A protein surface that mixes greasy side chains with charged ones and exposed backbone poses a threefold problem: a partner must cover the first, accommodate the second and offer hydrogen bonds to the third. Here the surface belonged to an HNH endonuclease signature motif containing protein from Enterobacteriaceae, and the partner was a nanobody. Every structure and effect on binding below is a prediction model's presumably sensible estimate, and none was measured.

Target sequence: MQARIGQGNFRAECLRLYPAGPVTGITFQPLLRASHIKPWSACQTAKERLDPHNGLMLAAHIDTLFDSGWISFANEGDILISNHLDFVTCDKLNLPERIIALPKSSYNYLQWHREYIFKG

Starting nanobody: DVQLVESGGGLVNPGGSLRLSCAASGRNISDYPIGWFRQAPGKEREFVVAISDDGRTVDAVSLEGRFTISRDNAKNTVYLQINSLRPEDTAVYYCASKEPRRYYGTSFRKRADYWGQGTLVTVSS

In silico complex, binder last:
Amino acid sequence: MQARIGQGNFRAECLRLYPAGPVTGITFQPLLRASHIKPWSACQTAKERLDPHNGLMLAAHIDTLFDSGWISFANEGDILISNHLDFVTCDKLNLPERIIALPKSSYNYLQWHREYIFKG
Amino acid sequence: DVQLVESGGGLVNPGGSLRLSCAASGRNISDYPIGWFRQAPGKEREFVVAISDDGRTVDAVSLEGRFTISRDNAKNTVYLQINSLRPEDTAVYYCASKEPRRYYGTSFRKRADYWGQGTLVTVSS
């Protein structure tokens, strides 16, 4: 067992919130990762670390973009794409303009991500 | 204030070639992505080709490499070379560019911020 304590419960709860990945529409769960919005290491409490509203179900490449701050999300679901993301790569990614509106319980985590992770 | 003015459209025989120009003013074309879209009668506007501020290009795969973008920074002008013209290439061709500021939620292929008035290319059948 090399996962963080509680990661199994976190994934299961995130899958209840997101039966399809919100960016890609993928429903085949083995391709989706339960990605923290506010990173696990930046969380101050176990409640934040385990809160499924601090998570998104993301395909691996989307997870990489999000965790490194190349993309973020507005509360209403607009995808924010960094000005520093390579032009050709952005074109190839074919990202949607908007995803589903995100739950209000995620808004504080999303604000943190936009402020501290997103490269702008 | 960015202004884009297309020229070079006209009537061309199938198999022919045409070069369109897009003269930009208000900003240097080397500072932002710029490219071409087209709209055939009764169809939605579609992406053709674009060039980034660092000179790399992307194009629509369905156009089979027949469309080549280039730029002349000294003239602040972007060109579209169209080869092996086909009747289905008949369309109004638009020059378009992205705002060089903070990115606004999609790729150039899906949305541009500034548009020219268009130049008509007609390929005889």
């Amino acid at each position: 067992m090399q996962a963080r304590i509680g990661q199994g419960n976190f994934r299961a709860e995130c899958l209840r919130l997101y039966p399809a990945g919100p960016v890609t529409g993928i429903t085949f769960q083995p391709l989706l990762r339960a990605s923290h919005i506010k990173p696990w290491s930046a969380c101050q409490t176990a409640k934040e670390r385990l809160d499924p509203h601090n998570g998104l179900m993301l395909a691996a490449h989307i997870d990489t973009l999000f965790d490194s701050g190349w993309i973020s999300f507005a509360n209403e679901g607009d995808i924010l794409i960094s000005n520093h993301l390579d032009f050709v790569t952005c074109d190839k990614l074919n990202l949607p303009e908007r995803i589903i509106a995100l739950p209000k319980s995620s808004y504080n985590y999303l604000q943190w991500h936009r402020e501290y992770i997103f490269k702008g | 204030d960015v202004q884009l003015v297309e020229s070079g459209g006209g009537l061309v025989n199938p198999g022919g070639s045409l070069r369109l120009s897009c003269a930009a003013s208000g900003r240097n074309i080397s500072d932002y992505p710029i490219g071409w879209f087209r709209q055939a009668p009764g169809k939605e506007r579609e992406f053709v080709v674009a060039i980034s501020d660092d000179g790399r290009t992307v194009d629509a795969v369905s156009l089979e490499g027949r469309f080549t973008i280039s730029r002349d920074n000294a003239k602040n002008t972007v060109y579209l070379q169209i080869n092996s013209l086909r009747p289905e290439d008949t369309a109004v061709y638009y020059c378009a560019s992205k705002e060089p500021r903070r990115y606004y939620g999609t790729s150039f292929r899906k949305r541009a911020d500034y548009w020219g008035q268009g130049t008509l290319v007609t390929v005889s059948s």

Numbering runs sequentially along each chain rather than by an antibody scheme. Each step altered the parent, the best design up to that point. The starting nanobody could not be placed on the target with confidence.

The first step combined V58I in CDR2 with Y103S and R111L in CDR3, and predicted affinity fell. Neither parent nor variant had a reliable pose, so no contact explained the loss.

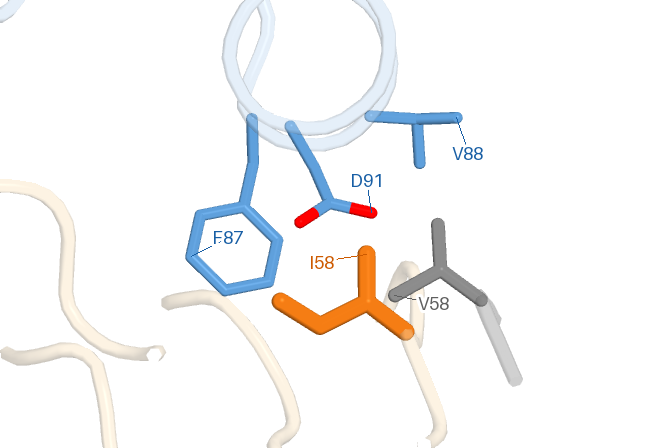
V58I near target Phe87, Val88 and Asp91, with the old side chain gray, the new one orange and target residues blue, as in all close-ups. Dashes in these pictures mark polar contacts in a single prediction; the text counts only contacts that most of the models share.

With T57L in CDR2 and T106N and F108M in CDR3, the nanobody was predicted to bind worse. Its placement remained uncertain, leaving the cause open.

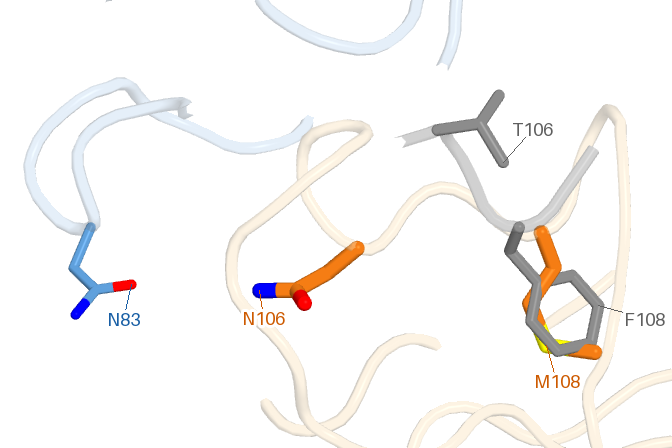
T106N and F108M near target Asn83, with the old binder laid onto the new pose.

Next came I34L in CDR1 with K98Q and R102E in CDR3, and the modelled interaction got stronger. A pose emerged in which Glu102 hydrogen-bonded to Asn83, in a target loop, partly backbone to backbone. Leu34 and Gln98 made no lasting contact. Removing two positive charges and adding a negative one may have helped CDR3 settle, but no swap was tested alone. All three passed into the new parent.

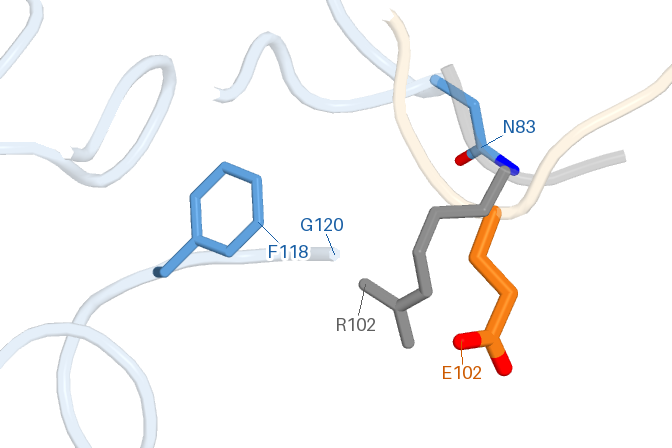
R102E beside target Asn83, Phe118 and Gly120.

The single swap Y104F sent computed binding sharply down. Tyr104 of CDR3 had paired its backbone with Ile81, in a target strand, and rested against Asn83; with phenylalanine, the pose became unreliable. Only a hydroxyl separates these residues, so it presumably mattered, although those contacts did not show how.

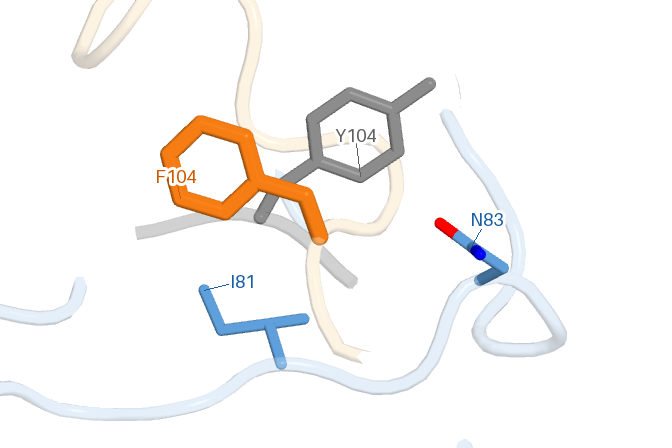
Y104F beside target Ile81 and Asn83.

T57V, T106M and R109H together made the nanobody much less likely to bind, by the model. In the parent, Thr57 grazed target Val88, Thr106 lay against Glu97, and Arg109 formed a salt bridge with Asp91 on a target helix. The variant had no dependable placement. Histidine, shorter and mostly neutral, would be a poor substitute in that ion pair, though the other swaps may have contributed.

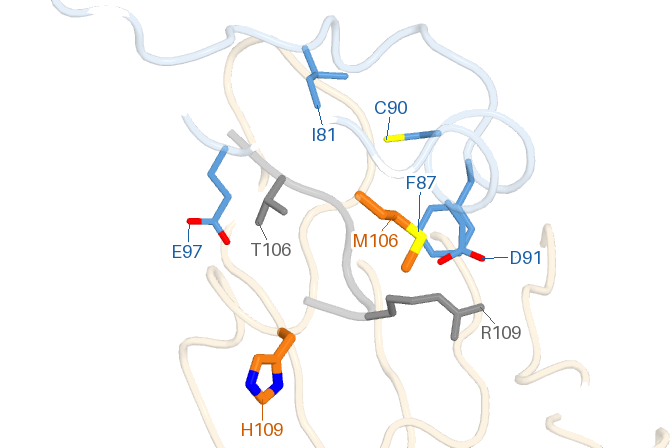
T106M and R109H laid onto the parent's pose, near target Ile81, Phe87, Cys90, Asp91 and Glu97.

After Y104W, T106D and F108E, predicted affinity fell steeply. The pose dissolved, including the contacts of Tyr104 with target Ile81 and Asn83. Aspartate put a negative charge where Thr106 had met the acidic Glu97, and glutamate replaced a ring that had leaned on target Phe87. Either mismatch, or the bulk of tryptophan, could have been responsible.

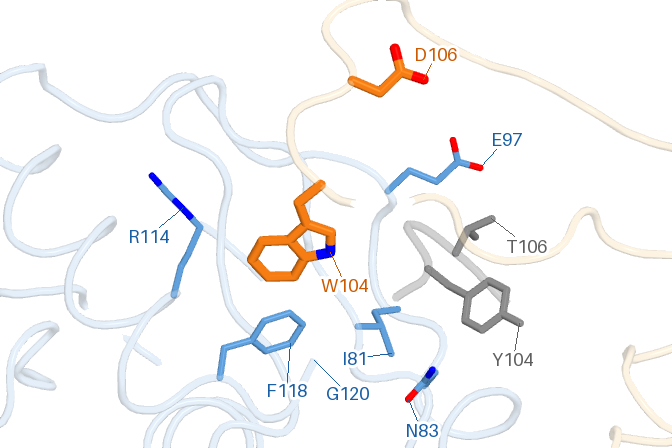
Y104W and T106D laid onto the parent's pose, near target Ile81, Asn83, Glu97 and Phe118.

The variant carrying Y103F, G105S and R109W was predicted to bind far worse. Tyr103 had covered the target's hydrophobic Leu80 and Phe118, while Gly105 brushed Ile79, Ile81 and Glu97. No convincing pose survived. Tryptophan could not replace the charge Arg109 offered to Asp91, a plausible but unisolated cause.

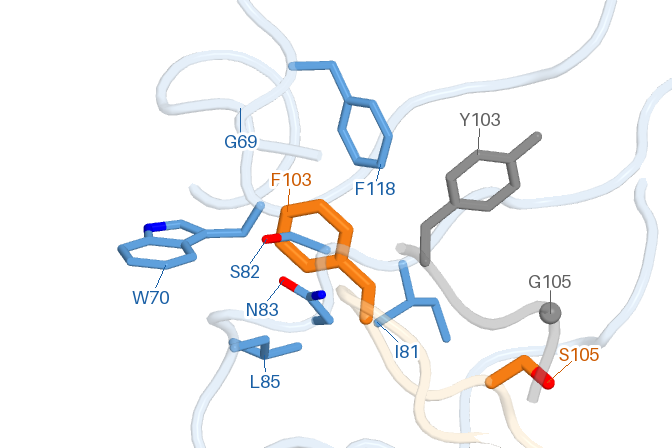
Y103F and G105S laid onto the parent's pose, near target Trp70, Ile81, Asn83 and Phe118.

When G105S was instead joined by Y32D and S107T, computed binding went up. Asp32 in CDR1, like the tyrosine before it, had no consistent target contact. Ser105 lightly touched Ile79 and Glu97, and Thr107 skimmed Ile81 and Cys90 where serine had skimmed Cys90 and Asp91. Nearby, the nanobody's Thr106 gained a hydrogen bond to Glu97, while its Lys110 lost one to Asn94. A small adjustment of CDR3 may explain the gain. This trio was carried forward.

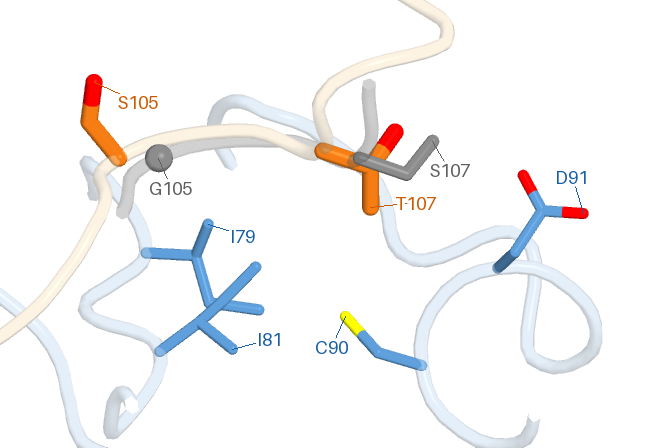
G105S and S107T among target Ile79, Ile81, Cys90 and Asp91.

R56G, made alone in CDR2, raised predicted affinity greatly. Arg56 had formed a salt bridge with target Asp86, whereas glycine merely brushed Phe87 and Val88, and the nanobody's Val58 also stopped packing against Phe87. Lost contacts could hardly explain the gain. Perhaps glycine relieved crowding or allowed a more favorable turn, outweighing an ion pair that, if exposed to water, was worth little. Gly56 stayed in the parent.

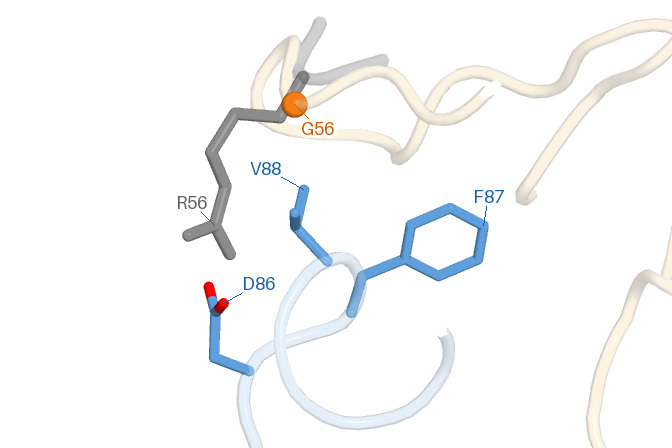
R56G beside target Asp86, Phe87 and Val88.

With R109Y alone, the modelled interaction became much weaker. The salt bridge to target Asp91 went, and confidence in the pose with it. Tyrosine can donate a hydrogen bond but has no positive charge. Together with the histidine and tryptophan variants, this suggested that the ion pair here was an anchor.

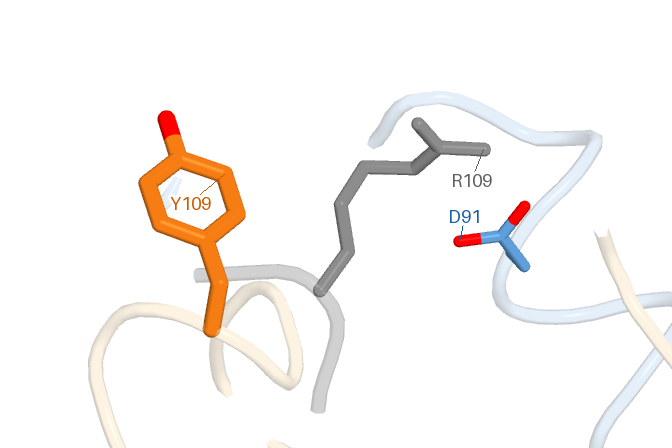
R109Y laid onto the parent's pose, opposite target Asp91.

A step combining A50M, Y103L and Y104T left the nanobody far less likely to bind, by the model. Ala50 in CDR2 had sat against target Phe87, where methionine might not fit. The smaller residues at 103 and 104 probably covered less of the surface around Leu80, Phe118 and Asn83. Without a trustworthy pose, these explanations could not be separated.

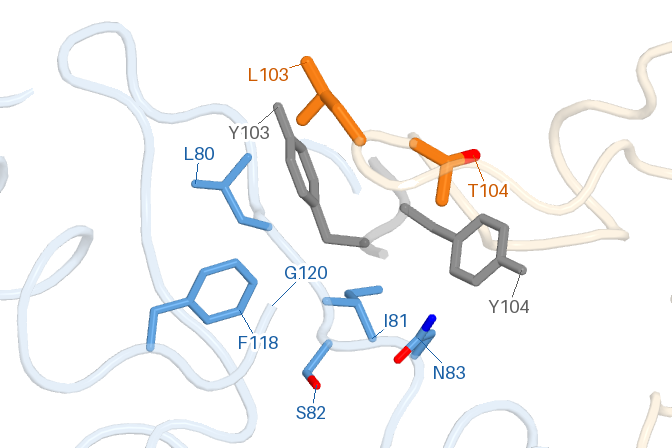
Y103L and Y104T laid onto the parent's pose, near target Leu80, Ile81, Asn83 and Phe118.

Computed binding dropped a long way with P33F, Y103F and T106V. The complex persisted: Phe33 in CDR1 met target Phe87 as proline had, and Phe103 still covered Leu80 and Phe118. Val106 touched Glu97 but, lacking a hydroxyl, lost the hydrogen bond. The nanobody's Phe108 left Phe87, and Glu102 exchanged its backbone pairing with Asn83 for another hydrogen bond. New contacts, Val58 with target Phe87 and Arg111 in a salt bridge with Glu97, evidently did not compensate.

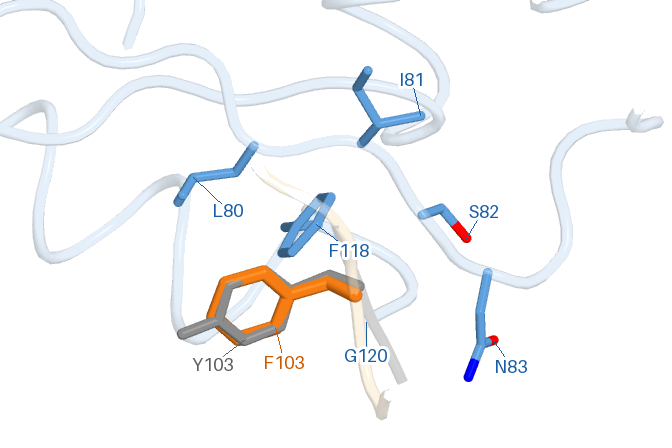
Y103F beside target Leu80, Ile81, Asn83 and Phe118.

P33I, T106S and A112Y gave a design predicted to bind much worse. Ile33 retained contact with target Phe87, and position 112 in CDR3 remained unengaged. Ser106 hydrogen-bonded to the backbone of Leu95, Pro96 and Glu97 and packed against Leu95 instead of Glu97. The nanobody's Tyr104 gained packing on Ile81 and Val58 on Phe87, but Ala50 lost Phe87, Lys110 lost Glu97, and Glu102 again traded away its backbone pairing. Both replacements of Pro33 thus accompanied a shifted interface, hinting that its rigid ring helped set the fit.

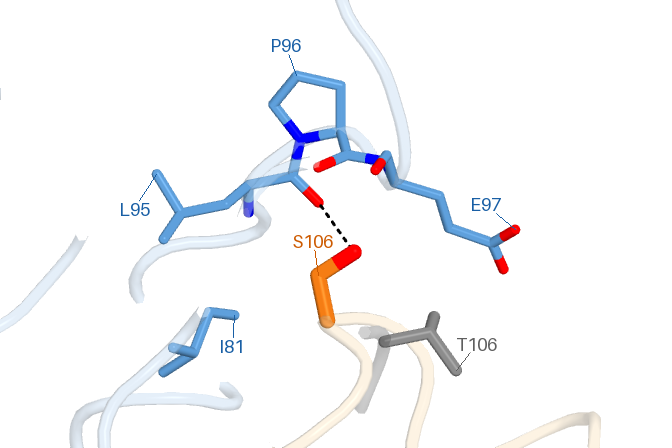
T106S among target Ile81, Leu95, Pro96 and Glu97.

G56L, V58Y and R101Q lowered predicted affinity markedly. Val58 had nestled against target Val88 and Asp91, and Arg101 had made a hydrogen bond to Asn83 involving backbone. The variant could not be placed reliably. Added bulk at 56 and 58 may have crowded the target helix, consistent with the benefit of removing Arg56.

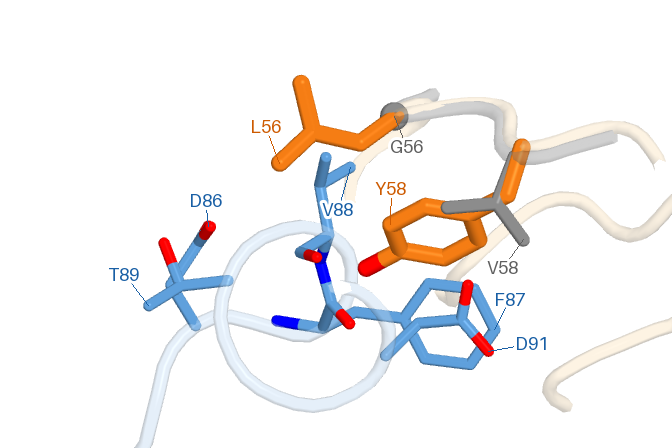
G56L and V58Y laid onto the parent's pose, near target Asp86, Phe87, Val88 and Asp91.

With T57F, E102L and Y103V, the modelled interaction weakened severely. The pose was lost, including Thr57's glancing contact with target Val88 and Glu102's backbone pairing with Asn83. Valine probably could not span Leu80 and Phe118 as tyrosine had, but the blame could not be assigned.

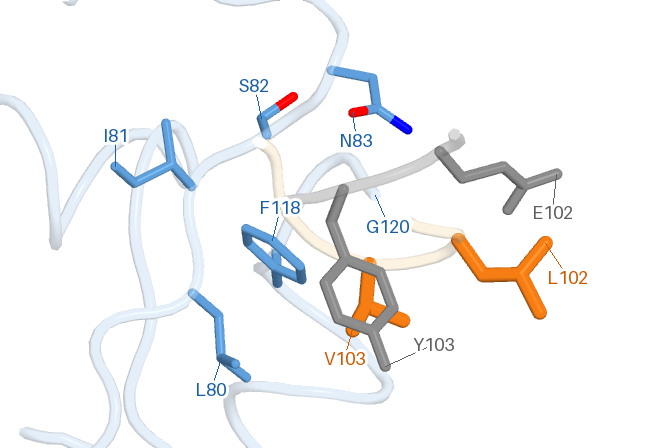
E102L and Y103V near target Leu80, Ile81, Asn83 and Phe118.

The best design overall was the parent produced by R56G, which also carried Y32D, I34L, K98Q, R102E, G105S and S107T. It was predicted to bind far better than the start, with moderate confidence in its interface.

Final nanobody: DVQLVESGGGLVNPGGSLRLSCAASGRNISDDPLGWFRQAPGKEREFVVAISDDGGTVDAVSLEGRFTISRDNAKNTVYLQINSLRPEDTAVYYCASQEPREYYSTTFRKRADYWGQGTLVTVSS

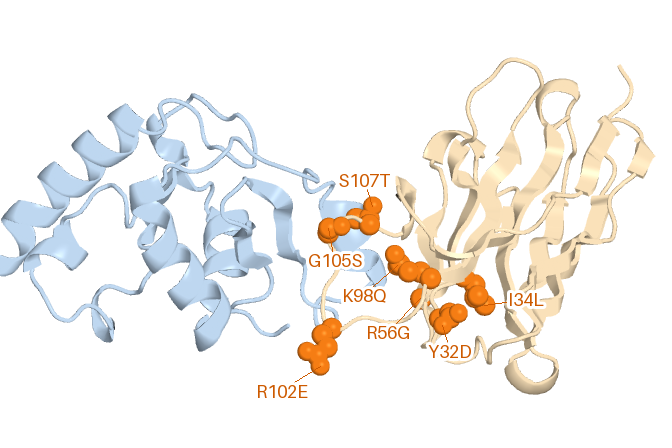
The final complex, with the target pale blue, the nanobody pale orange and side chains that differ from the start as orange spheres.

The predictions favored a CDR3 that hydrogen-bonded to target Asn83 through Arg101 and Glu102 and paired its backbone with Ile81 through Tyr104. Single swaps gave the firmest preferences: tyrosine at 104, positively charged arginine at 109 opposite Asp91, and glycine rather than arginine at 56. Less certainly, the model favored an aromatic ring at 103 over Leu80 and Phe118, threonine's hydroxyl at 106 toward Glu97 with Lys110 alongside, and Thr107 against Cys90. Target Phe87 was best surrounded by compact Pro33, Ala50 and Ser52 plus the ring of Phe108, with Val58 against Val88 and Asp91. The changes to avoid, by these predictions, were removing the hydroxyl at 104 or the charge at 109 and, more tentatively, adding bulk beside the Phe87 helix or acidic side chains facing Glu97 and Phe87.